The target is a bacterial repeat domain-containing protein from an unclassified Mesotoga.

Target sequence: MILRIVSDKELIVSPKVSINNQALNIPLDYVAERDQTLVVEIDELQEFDYRKPIGDDVRVSFIEWDDGETSPYREILMEHSLKLTARFSVTYYLNIATSARYEQEIPGEGWRDEGATVVVTAPKIEGYTFRDWDLNETYGIVCGEVIVVKMDCPVNLVANYTHDCP

Starting binder sequence: SLSEEELYKKAIEKMKELQDGGSIEELVEIIAEVFRENGYDAKVETDSNGFPELYYEKKDDSSSQ

Modelled complex:
């Protein structure tokens, strides 16, 4: 008997599920004996360190199984092979740094829903003139101080400035 | 048809013509409208802090009003 567990969509990380206290990466095929009971448990929230230097920058939240079961805990009697699809909600961290000292919140920085397009404007910093954006391996559309990015992975942006000479 | 980059630039130029120093929310709404005028379904949603997130996809060739 085979229990197949897959995600509802392509993920850039591999969330874990526990089957009889064995932690396994999704997607998986688990071989079970006929009439074996499998205890399946998935953490409601899993965090991953996908890109350095940011710590955890991907969040994967379990929503439900494709049969409508919302419990992260299941006991399955394996009378036949079956496939379960876990539905996930994903967020990615948008990190925004400045090359000049700036202690205020930058609108847009934080956890962003997967698939969102986010627009960021480089802050005005007294004594400095905006120069350019570093995208750090992220694709984005740059229009001067404005940058447009799609949240299909964690994003690291640096707004660069030139110090105004006194 | 215009590329996505060209649409963003058009929207940013439009924002500058309408008002100097407009908000991110206003800019994102203008971007969404420019995309809708150019064959996209576009919507703006806000997070728990009120920050706008834009979603769009190109329409099929089927006609709509």
């Amino acid at each position: 008997m085979i229990l197949r567990i897959v995600s509802d969509k392509e993920l850039i990380v591999s969330p874990k599920v526990s089957i009889n206290n064995q932690a396994l990466n999704i997607p998986l095929d688990y071989v079970a004996e006929r009439d074996q009971t499998l205890v399946v448990e998935i953490d409601e929230l899993q965090e991953f360190d996908y890109r350095k230097p940011i710590g955890d920058d991907v969040r994967v939240s379990f929503i439900e199984w494709d049969d409508g079961e919302t419990s992260p805990y299941r006991e399955i009697l394996m009378e036949h092979s079956l496939k379960l699809t876990a539905r996930f909600s994903v967020t990615y961290y948008l990190n925004i740094a400045t090359s000049a000292r700036y202690e205020q919140e930058i609108p847009g920085e934080g956890w962003r829903d997967e698939g969102a397009t986010v627009v960021v404007t480089a802050p005005k910093i007294e004594g400095y003139t905006f120069r350019d954006w570093d995208l750090n391996e992220t694709y984005g559309i740059v229009c001067g101080e404005v940058i447009v990015v799609k949240m299909d992975c964690p994003v690291n942006l640096v707004a660069n400035y030139t110090h105004d000479c006194p | 048809s215009l590329s996505e980059e060209e649409l963003y630039k058009k929207a940013i130029e439009k924002m500058k013509e309408l008002q100097d120093g407009g908000s991110i929310e206003e800019l994102v709404e203008i971007i969404a409208e420019v995309f809708r005028e150019n064959g996209y379904d576009a919507k703006v949603e806000t997070d728990s802090n009120g920050f706008p997130e834009l979603y769009y996809e190109k329409k099929d060739d089927s006609s709509s009003q």

All structures and binding effects here come from computed models of the complex, not from measurements.

What happens when Leu54, on the binder's second strand, is mutated to Phe?

Prediction: The mutation is expected to be harmful, so the starting design remains the reference, the design each step builds on and is compared with. Both residues form a backbone-to-backbone hydrogen bond with target Thr117 and pack against it. These unchanged contacts do not explain the loss.

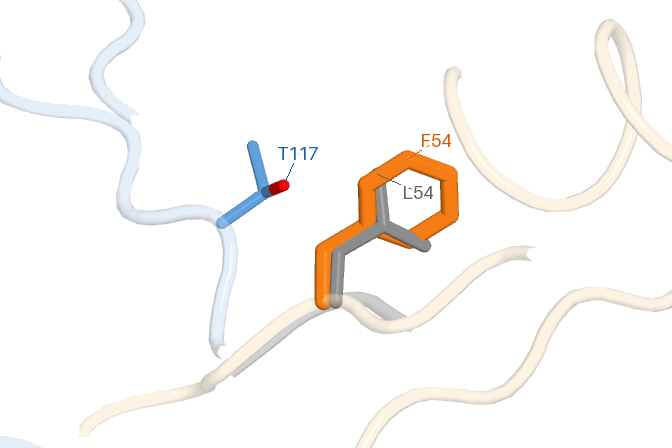
Leu54 to Phe beside target Thr117, with the old side chain in gray, the new one in orange and the target in blue. Here and below, any dashes link polar atoms that lie close in one sampled model; the text follows the consensus of the predictions, so the two can differ.

What about the neighboring binder position, with Glu53 to Ala?

Prediction: This is predicted to destabilize the complex and is dropped. Glu53 forms a salt bridge with target Arg112 and rests on Ala116, though it lies near the like charge of Asp113. Alanine hardly reaches the target, and binder Phe51 loses its packing against Arg112 and Val118. New contacts elsewhere apparently fail to compensate.

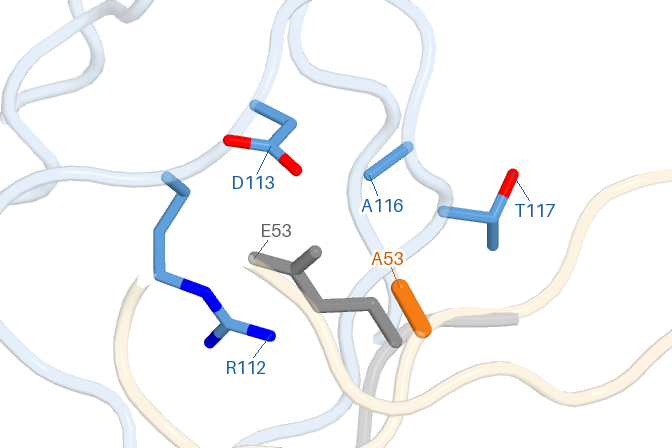
Glu53 to Ala, with target Arg112, Asp113, Ala116 and Thr117.

How does reversing that charge, Glu53 to Lys, play out?

Prediction: It is predicted to be severely damaging and is discarded. The binder no longer has a reliable modelled placement. A plausible cause is that attraction to target Arg112 becomes repulsion between positive charges.

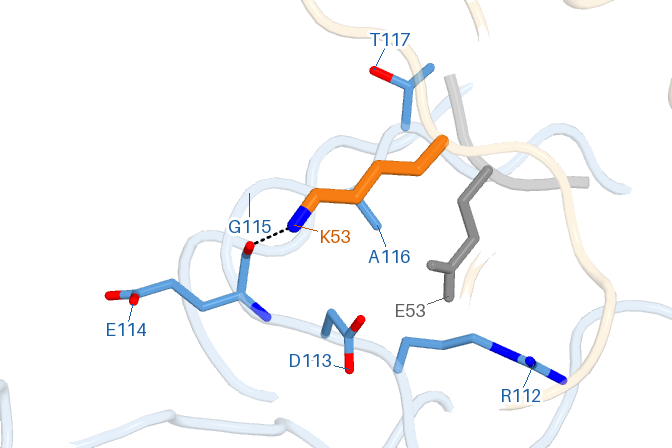
Glu53 to Lys, with the target stretch from Arg112 to Thr117.

What does Ile12 to Phe do in the binder's first helix?

Prediction: The mutation is predicted to stabilize the complex and joins the reference. Isoleucine touches target Cys143 and Val146. The larger ring keeps those contacts and extends to Ile141 and Val148, while binder Leu27 settles against target Val119. Fuller coverage of this hydrophobic patch probably accounts for the gain.

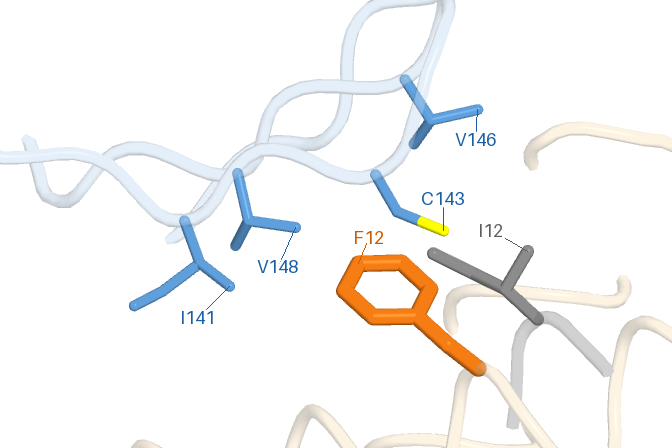
Ile12 to Phe, with target Ile141, Cys143, Val146 and Val148.

Back on the second strand, what comes of Glu53 to Leu?

Prediction: This step is predicted to be advantageous and is carried forward. The salt bridge disappears, as does some packing here and elsewhere, but leucine lies against target Arg112 and puts no negative charge near Asp113. Unlike alanine, it may be long enough to relieve that repulsion while still covering the nonpolar stem of the arginine.

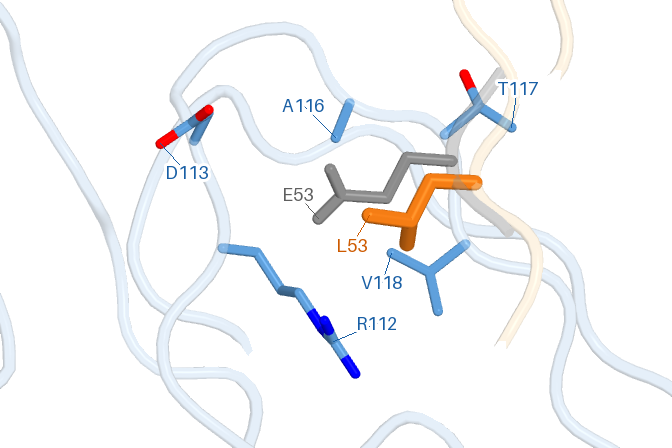
Glu53 to Leu, with target Arg112, Asp113, Ala116 and Val118.

In the binder's second helix, what is the effect of Ile24 to Lys?

Prediction: The computed effect is harmful, and Ile24 stays. Isoleucine only grazes target Val119 and Thr121, whereas lysine brushes Pro107. It finds no charged partner, so it may bring a charge near a largely nonpolar surface for no return.

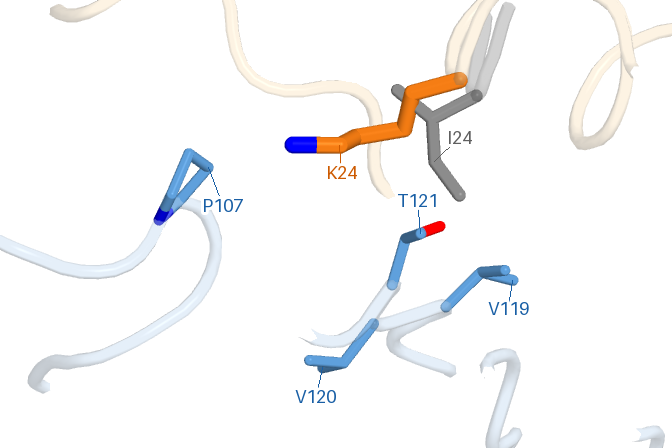
Ile24 to Lys, with target Pro107, Val119 and Thr121.

Suppose Ile24 to Val and Ile31 to Phe in the second helix come together with Phe51 to Trp in the second strand?

Prediction: The combination is predicted to destabilize the complex greatly, and none of it is kept. In the reference, both isoleucines lightly touch target Val119, and Phe51 sits on target Pro107, Gly108 and Val118. The variant has no trustworthy binding arrangement. The larger rings may crowd the interface, but no single mutation can be blamed.

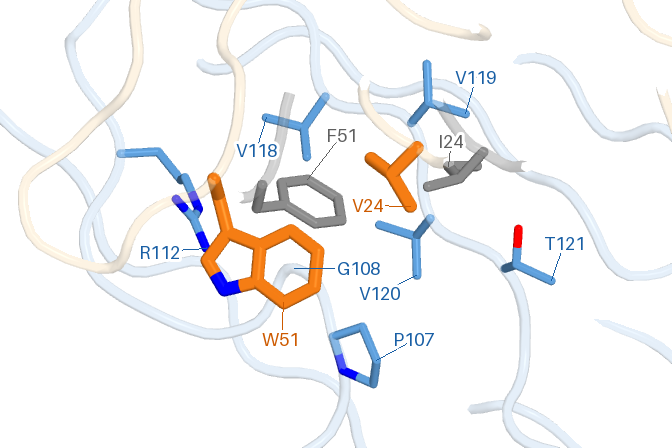
Phe51 to Trp and Ile24 to Val, with target Pro107, Gly108, Val118 and Val119.

How does the binder fare with Tyr8 to Asp in its first helix?

Prediction: This is expected to be very harmful, so Tyr8 remains. The tyrosine covers target Ile141 and Val148, and with aspartate the binder cannot be placed with confidence. A short, charged side chain probably gives up that packing and is costly to bury against hydrophobic residues.

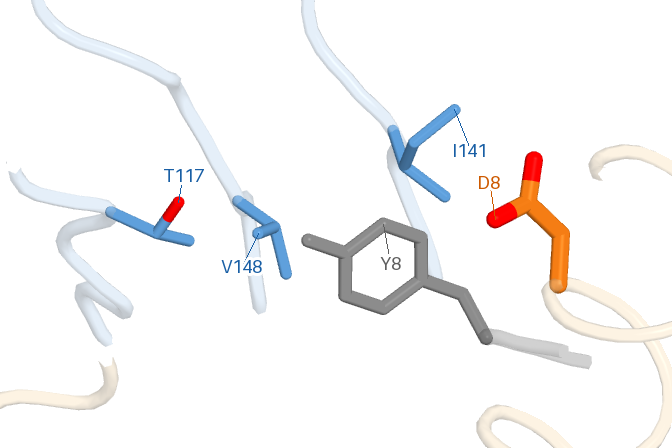
Tyr8 to Asp, laid onto the earlier design's pose, with target Thr117, Ile141 and Val148.

What follows from an aromatic ring on the second strand, with Leu53 to Phe?

Prediction: The mutation is predicted to be damaging, and the reference keeps leucine. The ring rests on target Ala116 instead of Arg112. Contacts also shift farther away: binder Glu5 leaves target Ile141, and binder Phe12 trades Val146 for Ile141 and Val148. Leucine's shape seems a closer fit beside the arginine.

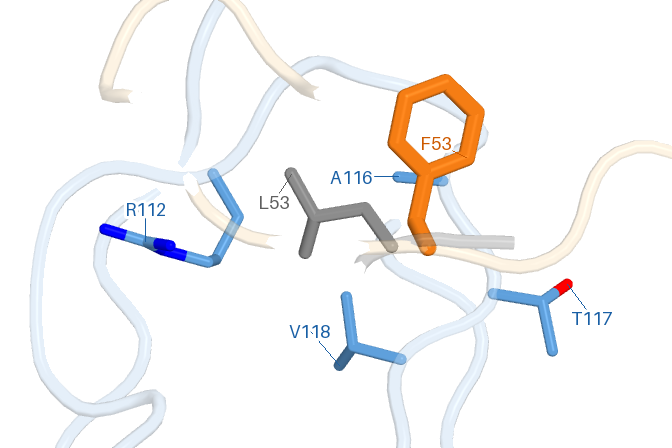
Leu53 to Phe, with target Arg112, Ala116, Thr117 and Val118.

What does the second-helix mutation Ile31 to Phe do alone?

Prediction: It is predicted to destabilize the complex and is left out. Isoleucine scarcely meets target Val119, while the ring packs against both Val119 and Val148. Binder Phe12 also gains packing, and binder Glu4 forms a salt bridge with target Lys150. The contacts do not explain this result, a reminder that adding them need not improve a design.

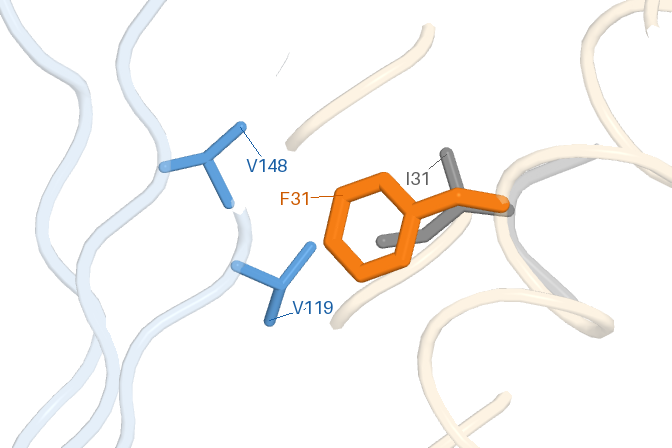
Ile31 to Phe, with target Val119 and Val148.

What if the binder takes Tyr8 to Asp, Phe51 to Leu and Leu53 to Val at once?

Prediction: The set is predicted to be highly damaging and is rejected. No dependable pose emerges when the side chains covering target Ile141, Pro107 and Arg112 all change. Asp8 has the same effect alone and may be sufficient here, so little can be concluded about the strand mutations.

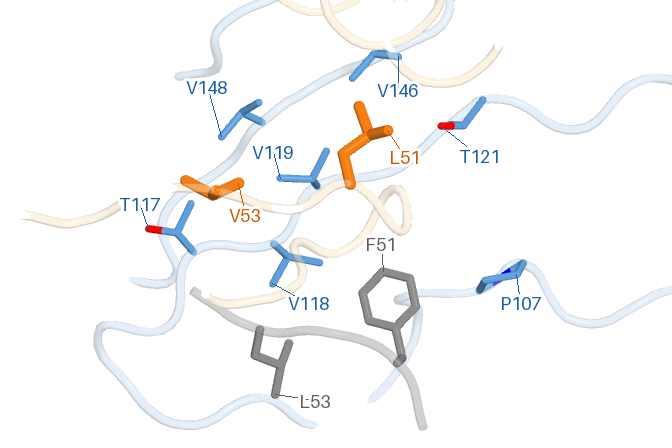
Phe51 to Leu and Leu53 to Val, laid onto the earlier design's pose, with target Pro107, Thr117 and Val118.

How do Tyr8 to Phe, Leu27 to Ala and Leu53 to Pro act together in the binder?

Prediction: They are predicted to be strongly harmful, leaving the reference unchanged. Phe8 retains target Ile141 and Val148 and adds Thr117. In the second helix, Ala27 loses leucine's light contacts and Val28 leaves target Val119. Pro53 meets target Ala116 in place of Arg112. Proline lacks a backbone NH and may distort the strand, but its effect is not isolated.

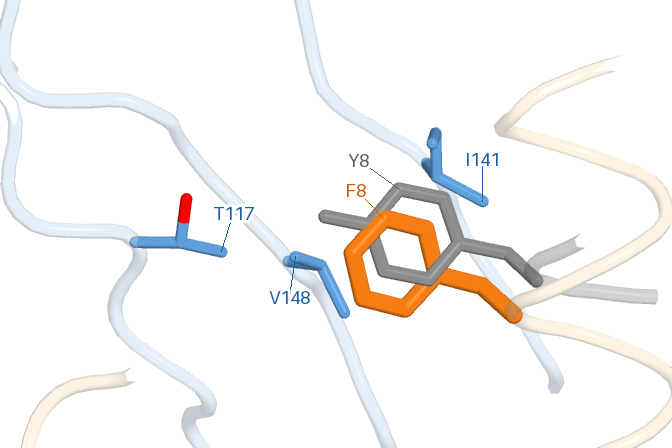
Tyr8 to Phe, with target Thr117, Ile141 and Val148.

Across the binder's helices, what results from Tyr8 to Ile, Lys9 to Arg and Ile31 to Met?

Prediction: This step is predicted to be helpful, and all three mutations enter the reference. Ile8 preserves the packing on target Ile141 and Val148. Where Lys9 has no lasting contact, Arg9 lies along target Ile141 and hydrogen bonds to the backbone of Val142. Flexible Met31 turns a faint touch on target Val119 into packing.

Elsewhere, binder Glu5 gains a hydrogen bond to target Tyr139, and binder Phe12 and Leu53 reach Val148 and Val118, respectively. The credit belongs to the mutations as a group.

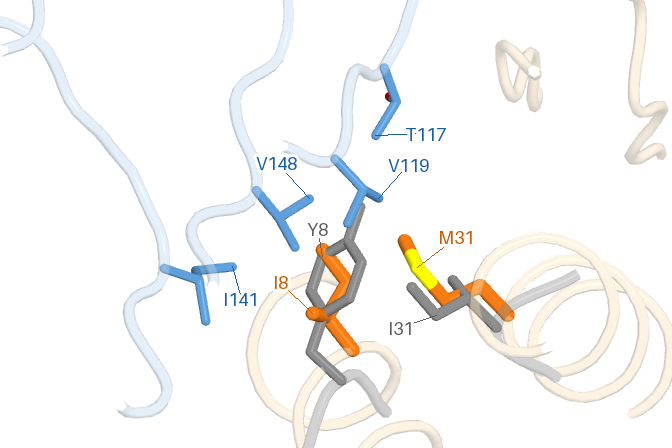
Tyr8 to Ile and Ile31 to Met, with target Thr117, Val119, Ile141 and Val148.

Farther along the binder's second strand, what about Tyr55 to Arg?

Prediction: The mutation is predicted to destabilize the complex sharply, so Tyr55 stays. Tyrosine lies over target Gly115 and Ala116. Arginine keeps Gly115 and hydrogen bonds to the backbone of Glu114, but loses Ala116. A flat ring probably suits the shallow surface of these small residues better than a flexible, charged chain.

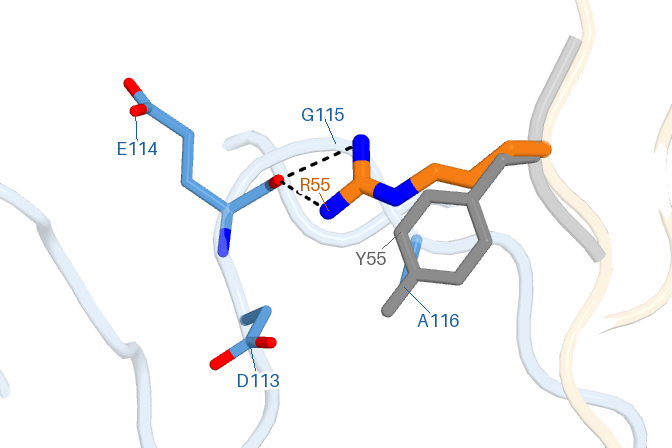
Tyr55 to Arg, with target Asp113, Glu114, Gly115 and Ala116.

What happens with Glu5 to Ala, early in the binder's first helix?

Prediction: It is predicted to be tolerated, but brings no clear gain and is not adopted. Alanine still touches target Ile141. The hydrogen bond to target Tyr139 disappears, as does the one from binder Arg9 to target Val142, which suggests that neither is essential.

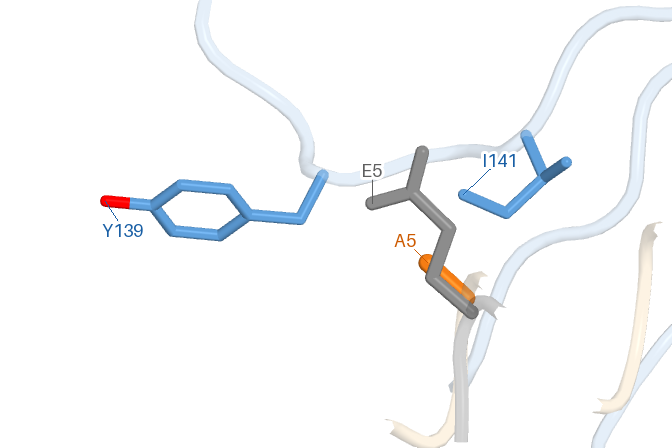
Glu5 to Ala, with target Tyr139 and Ile141.

How does the binder respond to Glu17 to Arg in the first helix, plus Asp20 to Pro and Ser62 to Leu in loops?

Prediction: Together they are expected to be harmless, with no real advantage, and the reference stands. None of these positions holds a contact with the target before or after, which likely explains why such different chemistry matters so little.

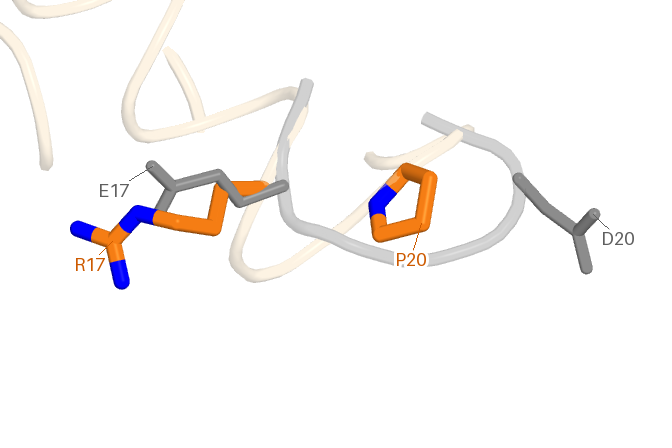
Glu17 to Arg and Asp20 to Pro, with no target residue near enough to draw.

What is the effect of Phe51 to Ile on the binder's second strand?

Prediction: The mutation is predicted to be tolerated, though the reference retains Phe51. The ring spans target Pro107, Gly108 and Val118, while isoleucine keeps only Pro107. Hydrophobic contact with the proline may be enough here.

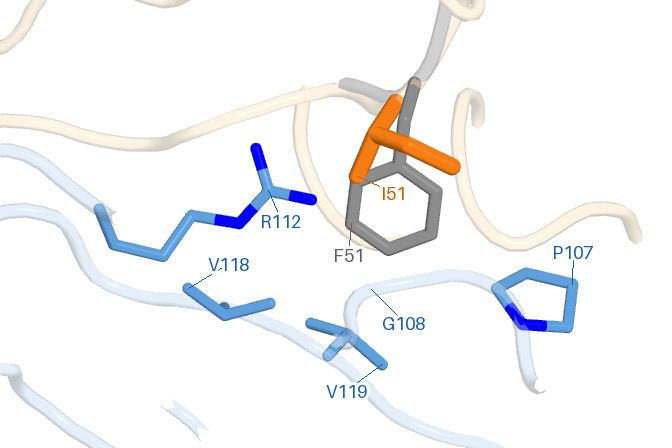
Phe51 to Ile, with target Pro107, Gly108 and Val118.

In the binder's tail, what does Ser64 to Asn do?

Prediction: It is predicted to leave the stability of the complex about the same and is not carried forward. Neither polar side chain engages the target consistently.

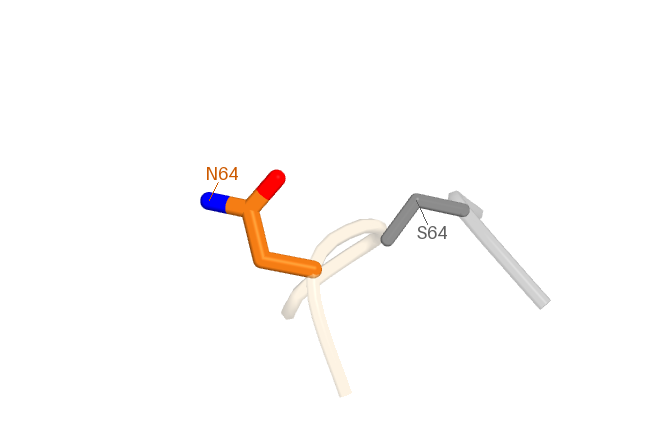
Ser64 to Asn, with the old binder laid onto the new pose and no target residue close enough to show.

What comes of Lys43 to Arg on the binder's first strand?

Prediction: This swap is predicted to be harmless but no improvement, so Lys43 stays. The positive charge is conserved, and neither residue has a stable partner on the target.

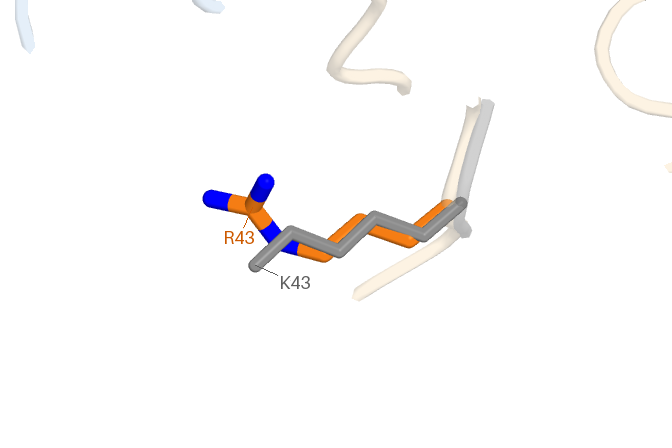
Lys43 to Arg, with no target residue within drawing range.

The best design overall carries Tyr8 to Ile, Lys9 to Arg, Ile12 to Phe, Ile31 to Met and Glu53 to Leu. It is predicted to form a far more favorable complex than the starting binder, with a confidently modelled interface.

Final binder sequence: SLSEEELIRKAFEKMKELQDGGSIEELVEIMAEVFRENGYDAKVETDSNGFPLLYYEKKDDSSSQ

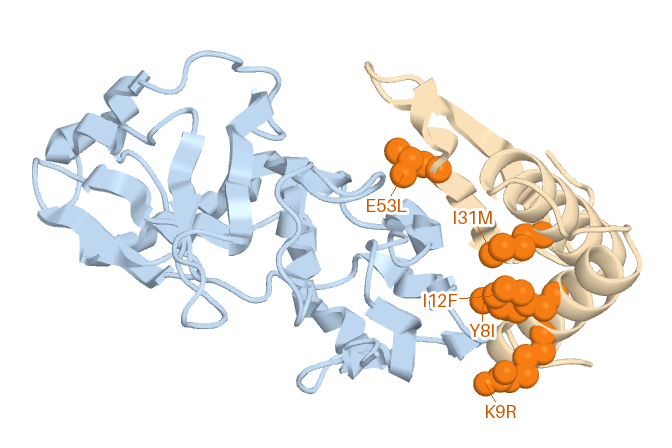
The whole final complex, with the target in pale blue, the binder in pale orange and side chains that differ from the start as orange spheres.

Against this target, the predictions favor hydrophobic packing around a strand whose Leu54 pairs with the backbone of target Thr117. The binder's first helix should cover target Ile141, Cys143, Val146 and Val148, with a hydrophobic residue at position 8 and phenylalanine at 12. In the second helix, Ile24, Val28 and Met31 gather on target Val119. Ile8, Arg9 and Met31 are supported only as a set.

On the binder's strands, the models favor a medium aliphatic side chain at 53 against target Arg112, while binder Asp47 supplies the salt bridge, and tyrosine at 55 over target Gly115 and Ala116. Position 51 accepts phenylalanine or isoleucine against target Pro107, and the mutations tried away from the interface make little difference.

The predictions argue against aspartate at binder position 8, lysine at 24 or 53, arginine at 55, and trimming 53 to alanine. They also reward bulk selectively: phenylalanine is favored at 12 but disfavored at 31, 53 and 54.